Side-chain substitutions in a minibinder against a PadR family transcriptional regulator

The starting design was an 81-residue helical minibinder modelled against a PadR family transcriptional regulator. All structures and binding outcomes described here were computed, and none was measured.

Target sequence: MKGKDVILGLLLEMPRTGYEIHEMFQTVFSHFFSGGYGMIYPTLKKLESTGEVRKEVVIQEGKPNKNIYHITKKGRQAFKNYLQTEIGDDVFQSEFLVRLYFGSHVNDELLNIWLMEEKERIEEKIRKLKRVDRKWSCNMTQTQKISFDFGMSMYQAQLEVVKKYSVGNVSDE

Starting design: GPESRRPFTPEELAEFARILAALVEGGREFPERRDAFVDMFDYLSDAVEAIDRLGVAAFFRRLATPELRDVPEFVEAQLAQ

The two are predicted to dock like this:
Amino acid sequence: MKGKDVILGLLLEMPRTGYEIHEMFQTVFSHFFSGGYGMIYPTLKKLESTGEVRKEVVIQEGKPNKNIYHITKKGRQAFKNYLQTEIGDDVFQSEFLVRLYFGSHVNDELLNIWLMEEKERIEEKIRKLKRVDRKWSCNMTQTQKISFDFGMSMYQAQLEVVKKYSVGNVSDE
Amino acid sequence: GPESRRPFTPEELAEFARILAALVEGGREFPERRDAFVDMFDYLSDAVEAIDRLGVAAFFRRLATPELRDVPEFVEAQLAQ
Repeated sequence: MKGKDVILGLLLEMPRTGYEIHEMFQTVFSHFFSGGYGMIYPTLKKLESTGEVRKEVVIQEGKPNKNIYHITKKGRQAFKNYLQTEIGDDVFQSEFLVRLYFGSHVNDELLNIWLMEEKERIEEKIRKLKRVDRKWSCNMTQTQKISFDFGMSMYQAQLEVVKKYSVGNVSDE
Repeated sequence: GPESRRPFTPEELAEFARILAALVEGGREFPERRDAFVDMFDYLSDAVEAIDRLGVAAFFRRLATPELRDVPEFVEAQLAQ
């Protein structure tokens, strides 16, 4: 899966501004796509150059130009072809889990800091998904709901483990 | 080609991406100012296609007007932590 595939899927649903595309990666896609913002701009330029996306420039008086991106027939075909490929394995890398693996090399104070920061990070991810759920829940397709439920369950399970081993909860099994 | 421009360096692309991400966050955190964050996003995105030797951060701040000063200030705070 490449960043272009996600962008084409977003534009298949509706035309979107650059701001709206970036916003979707921060909100709706945050639990399953970790591509940095650095890929969006170059990917949109590439998709334009290949004719998979068309940029509509809306000139506004007293405001900057607004770029609205549209998927083309070529882009729709590319996305449909992508959906016919096998689902690849997830790429998983966690600095937190690496730190924990080597945690016997640090004192308990530092370890507790790592646990507390990860707990807060996971809690923020859960809050963000809950906000997405409230905004979009009546408009989600069934498969979008499965994706959302998968992400929420994943974060809740991670939070449960971090809380179990946090100072003040150590004797909880 | 008809217009000449330089591609971003990796540092410039990373800085551009961080500033755009902070603009989106600002529009979400302050819905009453969303249009200002969107306008600044669009100013920066449109102007970047015209190559400039200035760093992205310096160019971003030169686009700010008195009416939009709160937008660069939020972004700087977000990038600091």

The binder met the target with its first and second helices. On helix 1, Phe16 lay against target Tyr41 and Leu20 against target His22, while Ala21 touched target Tyr37 and made a backbone hydrogen bond to target Gln26. Val24 sat among target Tyr19, Glu23 and Gln26, with a backbone hydrogen bond to Tyr19. Binder Arg28 rested on target Thr27, near the like charge of target Arg131.

On helix 2, Arg34, Val38 and Phe41 gathered around target Tyr19. Arg34 also formed a salt bridge with target Glu23, and Phe41 reached target Gly18 and His22. Binder Asp39, Asp42 and Tyr43 lay against Pro64 in a target loop, with Asp39 paired to target Lys63. Each design below was made from the parent sequence, meaning the best design up to that point, and compared with it. All substitutions were in the binder.

Design 1. With threonine in place of Ile51, the binder was predicted to bind much worse. Ile51 lay in a loop and had no lasting contact with the target, and the variant could not be placed with confidence. Threonine is smaller and more polar than isoleucine, but the contacts did not explain the loss. The parent sequence was kept.

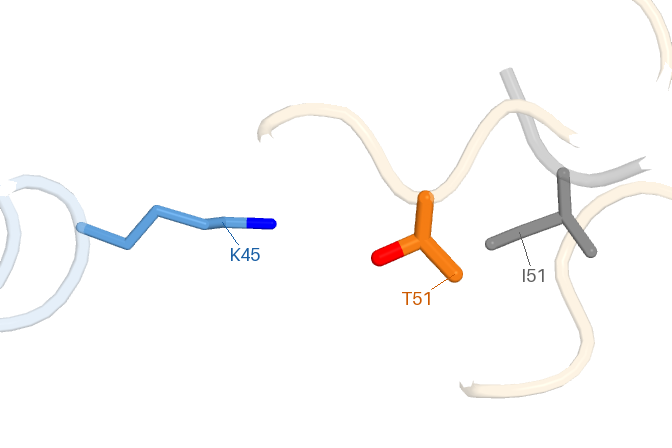
Threonine in place of Ile51, overlaid on the parent pose near target Lys45, with the old side chain in gray, the new one in orange and target residues in blue. These views use one predicted model apiece and draw its polar contacts as dashes; the text counts only contacts that most of the models share.

Design 2. Phenylalanine in place of Arg28 caused a large fall in predicted affinity. The helix 1 arginine had lain on target Thr27 close to target Arg131, and no reliable pose emerged without it. Although the substitution removed a possible charge repulsion, a rigid, nonpolar ring may have suited this polar patch less well than a flexible, charged chain. The substitution was dropped.

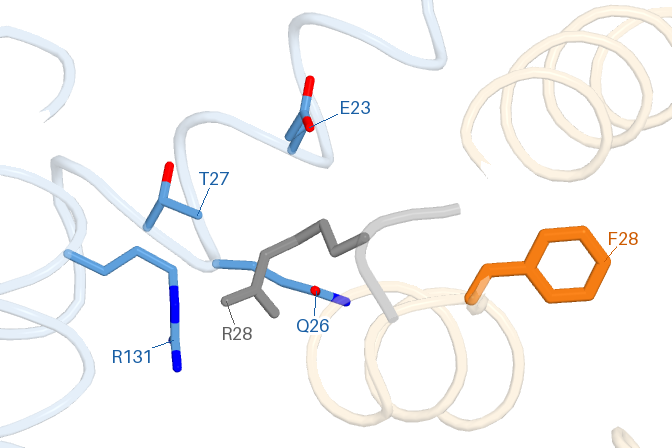
Phenylalanine in place of Arg28, overlaid on the parent pose with target Glu23, Gln26, Thr27 and Arg131.

Design 3. Phenylalanine in place of Glu25, together with glycine in place of Asp46, was predicted to weaken binding greatly. Glu25 on helix 1 had only grazed target Gln26, as Asp46 on helix 2 had grazed target Asn65, and the variant's position on the target was uncertain. Glycine can destabilize a helix and an exposed aromatic ring can be costly, but the effects could not be separated. Neither substitution was retained.

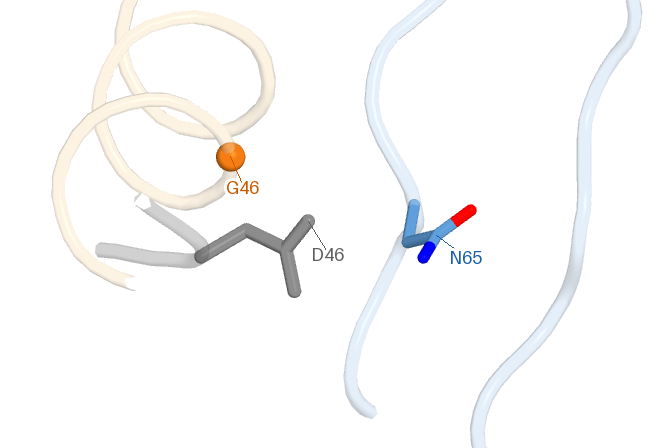
Glycine in place of Asp46, overlaid on the parent pose beside target Asn65.

Design 4. With asparagine in place of Asp46, predicted affinity rose sharply. Where the aspartate had only brushed target Asn65, the asparagine hydrogen-bonded to the backbone of that residue and to target Asn67. The side chains are nearly the same size, but an amide can donate hydrogen bonds as well as accept them, which probably made it the better partner for this loop and the adjoining strand. Elsewhere, binder Arg28 gained a backbone hydrogen bond to target Arg131, binder Asp42 formed a salt bridge with target Lys66, and binder Val48 settled against target Tyr37. This design became the parent sequence.

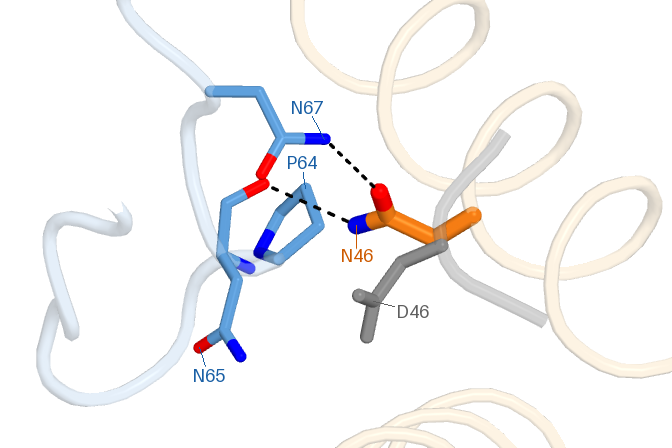
Asparagine in place of Asp46, with target Pro64, Asn65 and Asn67.

Design 5. A binder with histidine in place of Phe30 and threonine in place of Ile51 was predicted to bind better. Neither loop position held a steady contact with the target before or after. The interface nevertheless shifted: binder Glu49 came to rest on target Tyr41, while binder Phe8 and Asp52 lost their contacts with that tyrosine and binder Phe16 left target Tyr37. Any benefit was presumably indirect and could not be assigned to either substitution. Thr51 had fared badly alone in design 1, so its effect appeared to depend on the surrounding sequence. Both substitutions were carried forward with Asn46.

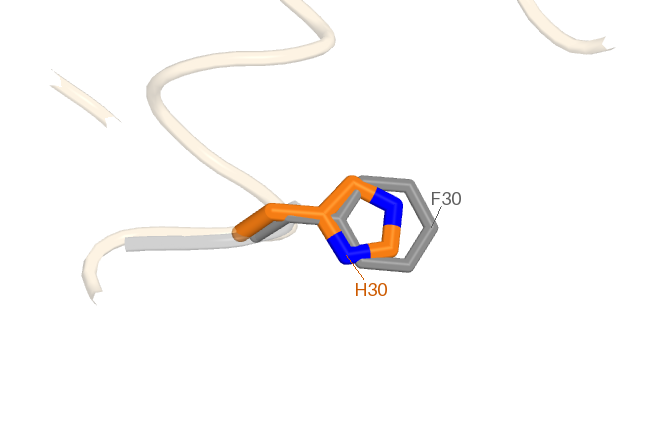
Histidine in place of Phe30, with no target residue near enough to be drawn.

Design 6. Leucine in place of Ala21 was predicted to weaken binding severely. The alanine had made a backbone hydrogen bond to target Gln26, and the leucine variant yielded no dependable pose. Such a bond requires helix 1 to approach the target closely, and a bulky side chain may have prevented that. The parent sequence was unchanged.

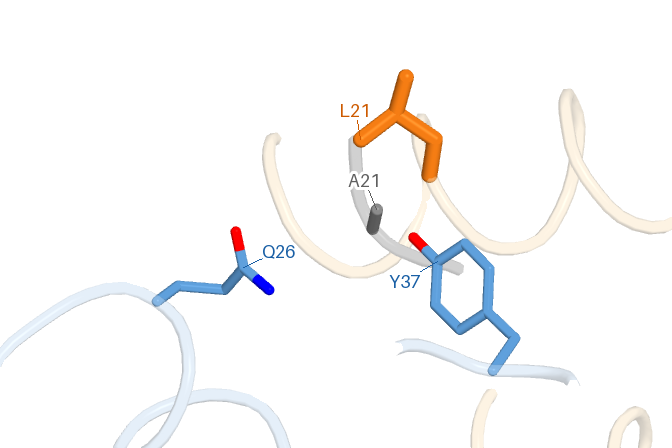
Leucine in place of Ala21, with target Gln26 and Tyr37.

Design 7. Predicted affinity fell with leucine in place of Ala17. The helix 1 alanine had touched target Tyr37, whereas the leucine reached target Gly38, Tyr41 and Pro42. Binder Ala21 gained contact with target Tyr37, Glu25 made a backbone hydrogen bond to target Gln26, and Glu49 paired with target Lys45. However, binder Leu20 and Val48 came away from target Tyr37, and Val24 lost its backbone hydrogen bond to target Tyr19. The larger side chain seemed to have shifted the binder, gaining new contacts at the expense of more useful ones. It was not kept.

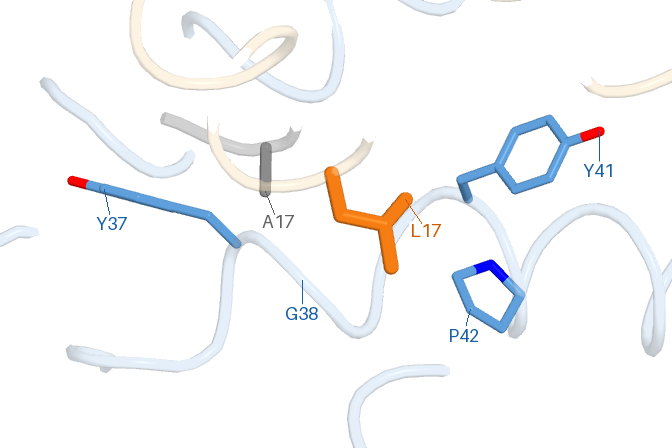
Leucine in place of Ala17, with target Tyr37, Gly38, Tyr41 and Pro42.

Design 8. The combination of histidine in place of Val24 and alanine in place of Asn46 was predicted to bind far worse. Val24 had been enclosed by target Tyr19, His22, Glu23 and Gln26, and Asn46 had bonded to target Asn65 and Asn67. No trustworthy pose was found for the variant. Histidine may have crowded the valine's site, and alanine has no side-chain group for hydrogen bonding, so either could have been responsible. Both were discarded.

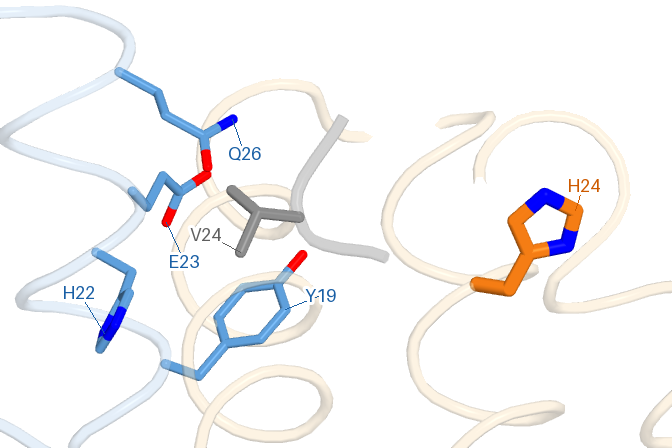
Histidine in place of Val24, overlaid on the parent pose with target Tyr19, His22, Glu23 and Gln26.

Design 9. Glycine in place of Ala21 left predicted affinity essentially unchanged. The backbone hydrogen bond to target Gln26 survived, and the only new feature was that binder Arg28 came near the like charge of target Lys128. Taken with design 6, this suggested that position 21 needed to be small and that the alanine methyl group itself added little. The parent sequence, with alanine, was retained.

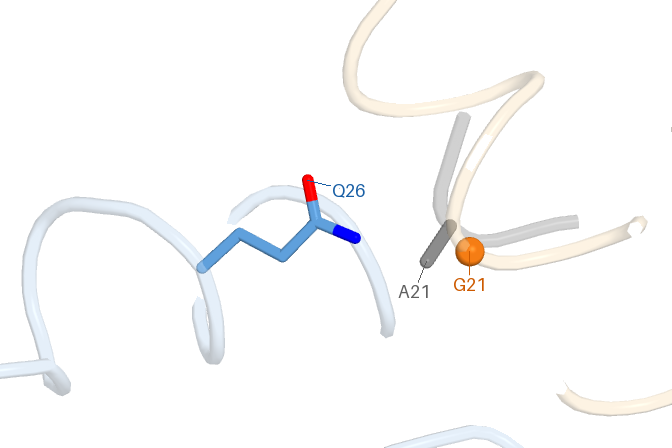
Glycine in place of Ala21, beside target Gln26.

Design 10. With threonine in place of Glu25 and glutamine in place of Phe41, predicted affinity dropped steeply. Glu25 had been at the margin of the interface, but Phe41 on helix 2 had covered target Gly18, Tyr19 and His22. The variant could not be positioned reliably. Exchanging a broad aromatic face for a polar amide was a plausible cause, although it was not tested alone. The pair was rejected.

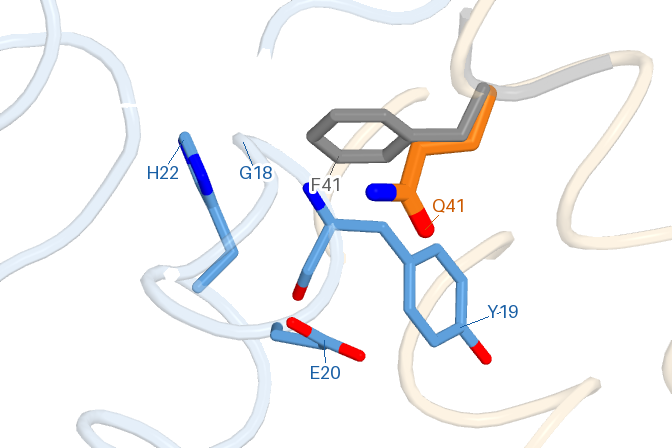
Glutamine in place of Phe41, overlaid on the parent pose with target Gly18, Tyr19, Glu20 and His22.

Design 11. Glutamate in place of Asp39 and valine in place of Phe41 were together predicted to weaken binding. Asp39 had touched target Lys63 and Pro64, and the glutamate kept only Pro64. The valine still met target Tyr19 but no longer reached target Gly18 or His22, suggesting that it was too short to stand in for the ring. Both helix 2 positions thus lost contact, and their shares of the decline were unknown. Neither change was adopted.

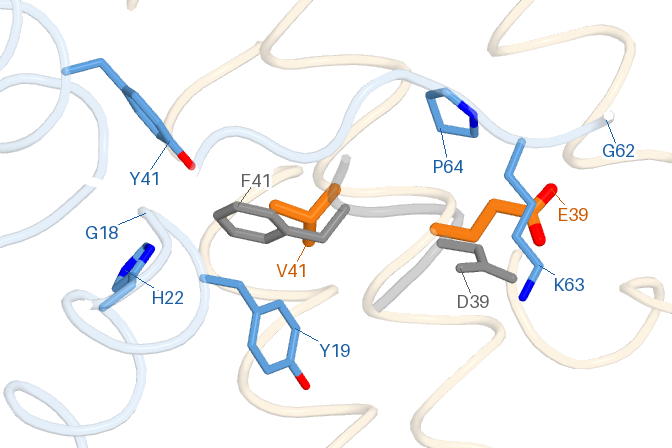
Valine in place of Phe41 and glutamate in place of Asp39, with target residues including Gly18, Tyr19, His22, Lys63 and Pro64.

Design 12. Glutamine in place of both Pro72 and Glu76 was predicted to strengthen binding. These helix 4 positions had no sustained contact with the target in either design, so the interface offered no explanation. Replacing a proline may have steadied the helix, and removing an acid altered the overall charge, but both ideas remained conjecture. This design became the parent sequence.

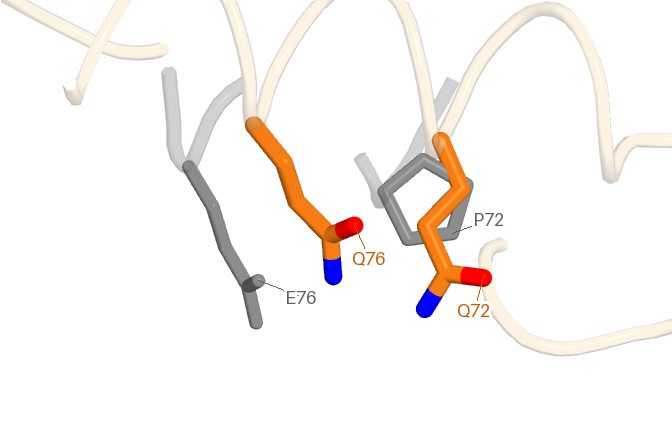
Glutamine in place of Pro72 and of Glu76, with no target residue close enough to appear.

Design 13. The design with valine in place of Ala21 and phenylalanine in place of Arg34 was predicted to bind much worse. Val21 kept the backbone hydrogen bond to target Gln26 and added packing against target Gln26 and Tyr37. Phe34 still lay on target Tyr19 but could not reproduce the arginine's salt bridge with target Glu23. Loss of that charge pair, crowding at position 21, or both may have outweighed the added packing. The parent sequence stood.

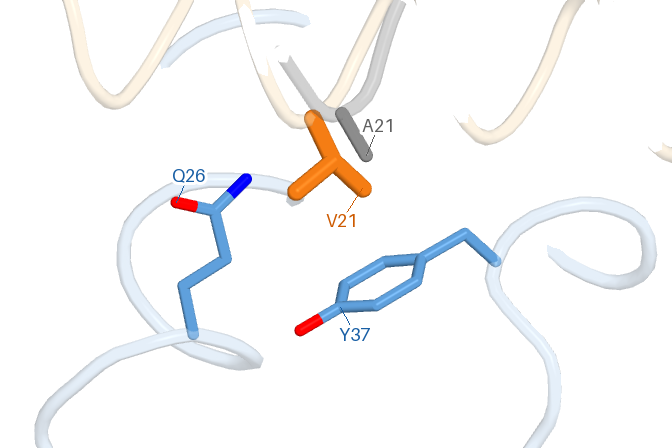
Valine in place of Ala21, with target Gln26 and Tyr37.

Design 14. A large fall in predicted affinity followed aspartate in place of Glu25 and methionine in place of Phe41. The parent's light touch on target Gln26 and its packing on target Gly18, Tyr19 and His22 gave way to an uncertain pose. Methionine is hydrophobic but lacks a flat ring, consistent with a need for aromatic shape at position 41. Aspartate, which favors helices less than glutamate does, could also have contributed. Both substitutions were dropped.

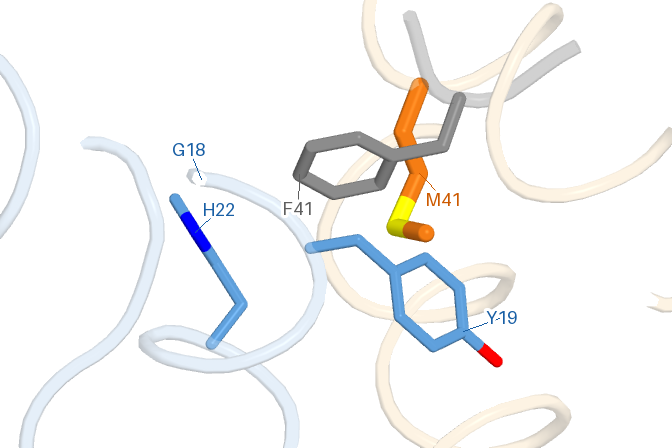
Methionine in place of Phe41, overlaid on the parent pose with target Gly18, Tyr19 and His22.

Design 15. Lysine in place of Val24, combined with tryptophan in place of Arg28, was predicted to weaken binding greatly. In the parent, Val24 occupied the site beside target Tyr19, and Arg28 lay across target Glu23 and Thr27. The variant had no well-defined placement. It put a long, charged chain at a compact site and a large ring on a polar surface, and either might have disrupted the fit of helix 1. Neither was kept.

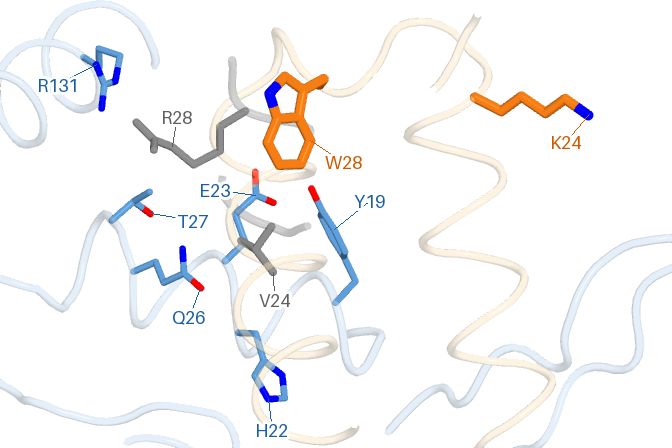
Tryptophan in place of Arg28 and lysine in place of Val24, overlaid on the parent pose with target Tyr19, His22, Glu23, Gln26, Thr27 and Arg131.

Design 16. With glutamate in place of Arg28, the binder was predicted to bind far worse, and no convincing pose was obtained. An acid might have been expected to complement target Arg131, but the arginine had also rested on target Glu23 and Thr27, and glutamate could have been repelled by Glu23. Together with design 2, this suggested that the arginine's reach and positive charge were worth more than relief from the nearby like charge. Arg28 was retained.

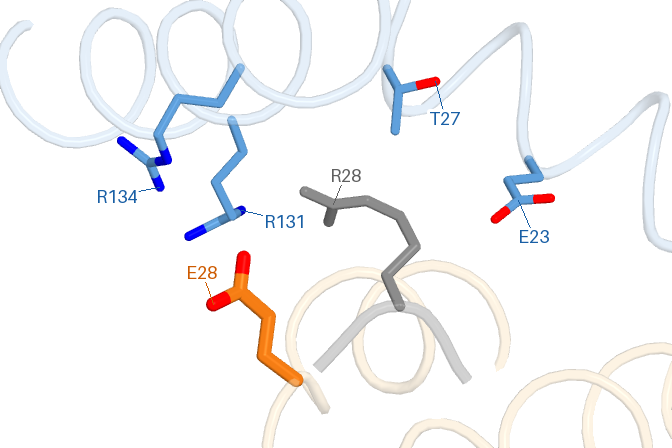
Glutamate in place of Arg28, overlaid on the parent pose with target Glu23, Thr27, Arg131 and Arg134.

Design 17. Leucine in place of Val24 lowered predicted affinity. The leucine kept the backbone hydrogen bond to target Tyr19 and the packing on target Tyr19, His22 and Glu23, but lost touch with target Gln26. Binder Ala21 also lost its bond to that glutamine, and binder Phe41 drew away from target Gly18. Even a slightly larger hydrophobic side chain therefore appeared to lift the binder out of position. The parent sequence was kept.

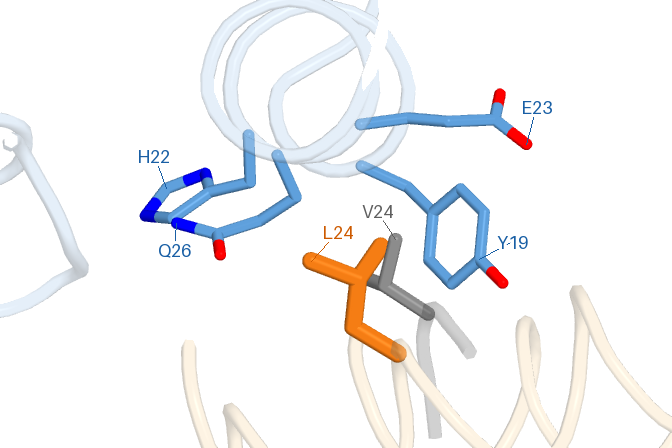
Leucine in place of Val24, with target Tyr19, His22, Glu23 and Gln26.

The best design overall was design 12, which carried His30, Asn46, Thr51, Gln72 and Gln76. It was predicted to bind much better than the starting design, and its interface was modelled with confidence.

Final design: GPESRRPFTPEELAEFARILAALVEGGREHPERRDAFVDMFDYLSNAVEATDRLGVAAFFRRLATPELRDVQEFVQAQLAQ

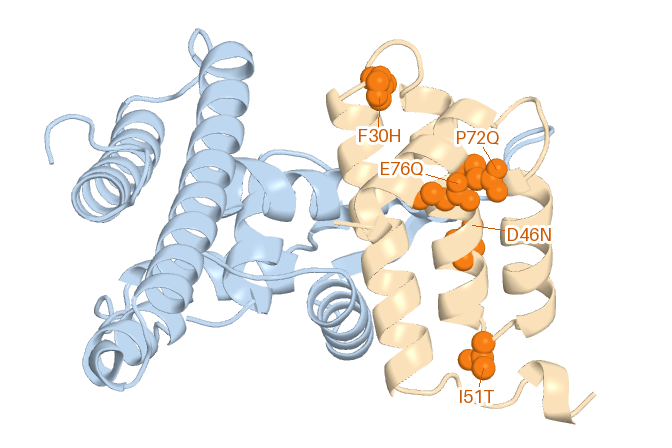
The whole final complex, with the target in pale blue, the binder in pale orange and the side chains that differ from the start as orange spheres.

The predictions favored a close fit around target Tyr19, His22, Glu23 and Gln26. On the binder, this meant a compact valine at position 24, alanine or glycine at 21, and arginine at 28 over target Glu23 and Thr27. They also appeared to favor an aromatic ring at 41 and an arginine at 34 paired with target Glu23, although those residues were only ever replaced alongside others. The clearest gain came from a neutral amide at 46, able to hydrogen-bond with target Asn65 and Asn67.

Around these positions in the final model, binder Val38 lay on target Tyr19, Leu20 and Val48 on target Tyr37, and Asp39, Asp42 and Tyr43 on target Pro64. Binder Glu29 paired with target Arg131, and binder Glu49 with target Lys55 while resting on target Tyr41. The accepted substitutions at 30, 51, 72 and 76 made no steady contact and gave no rule for the interface. The predictions argued against added bulk at binder positions 17, 21 and 24, against an aromatic or acidic residue at 28, and against gaining new contacts at the cost of the backbone hydrogen bonds to target Tyr19 and Gln26.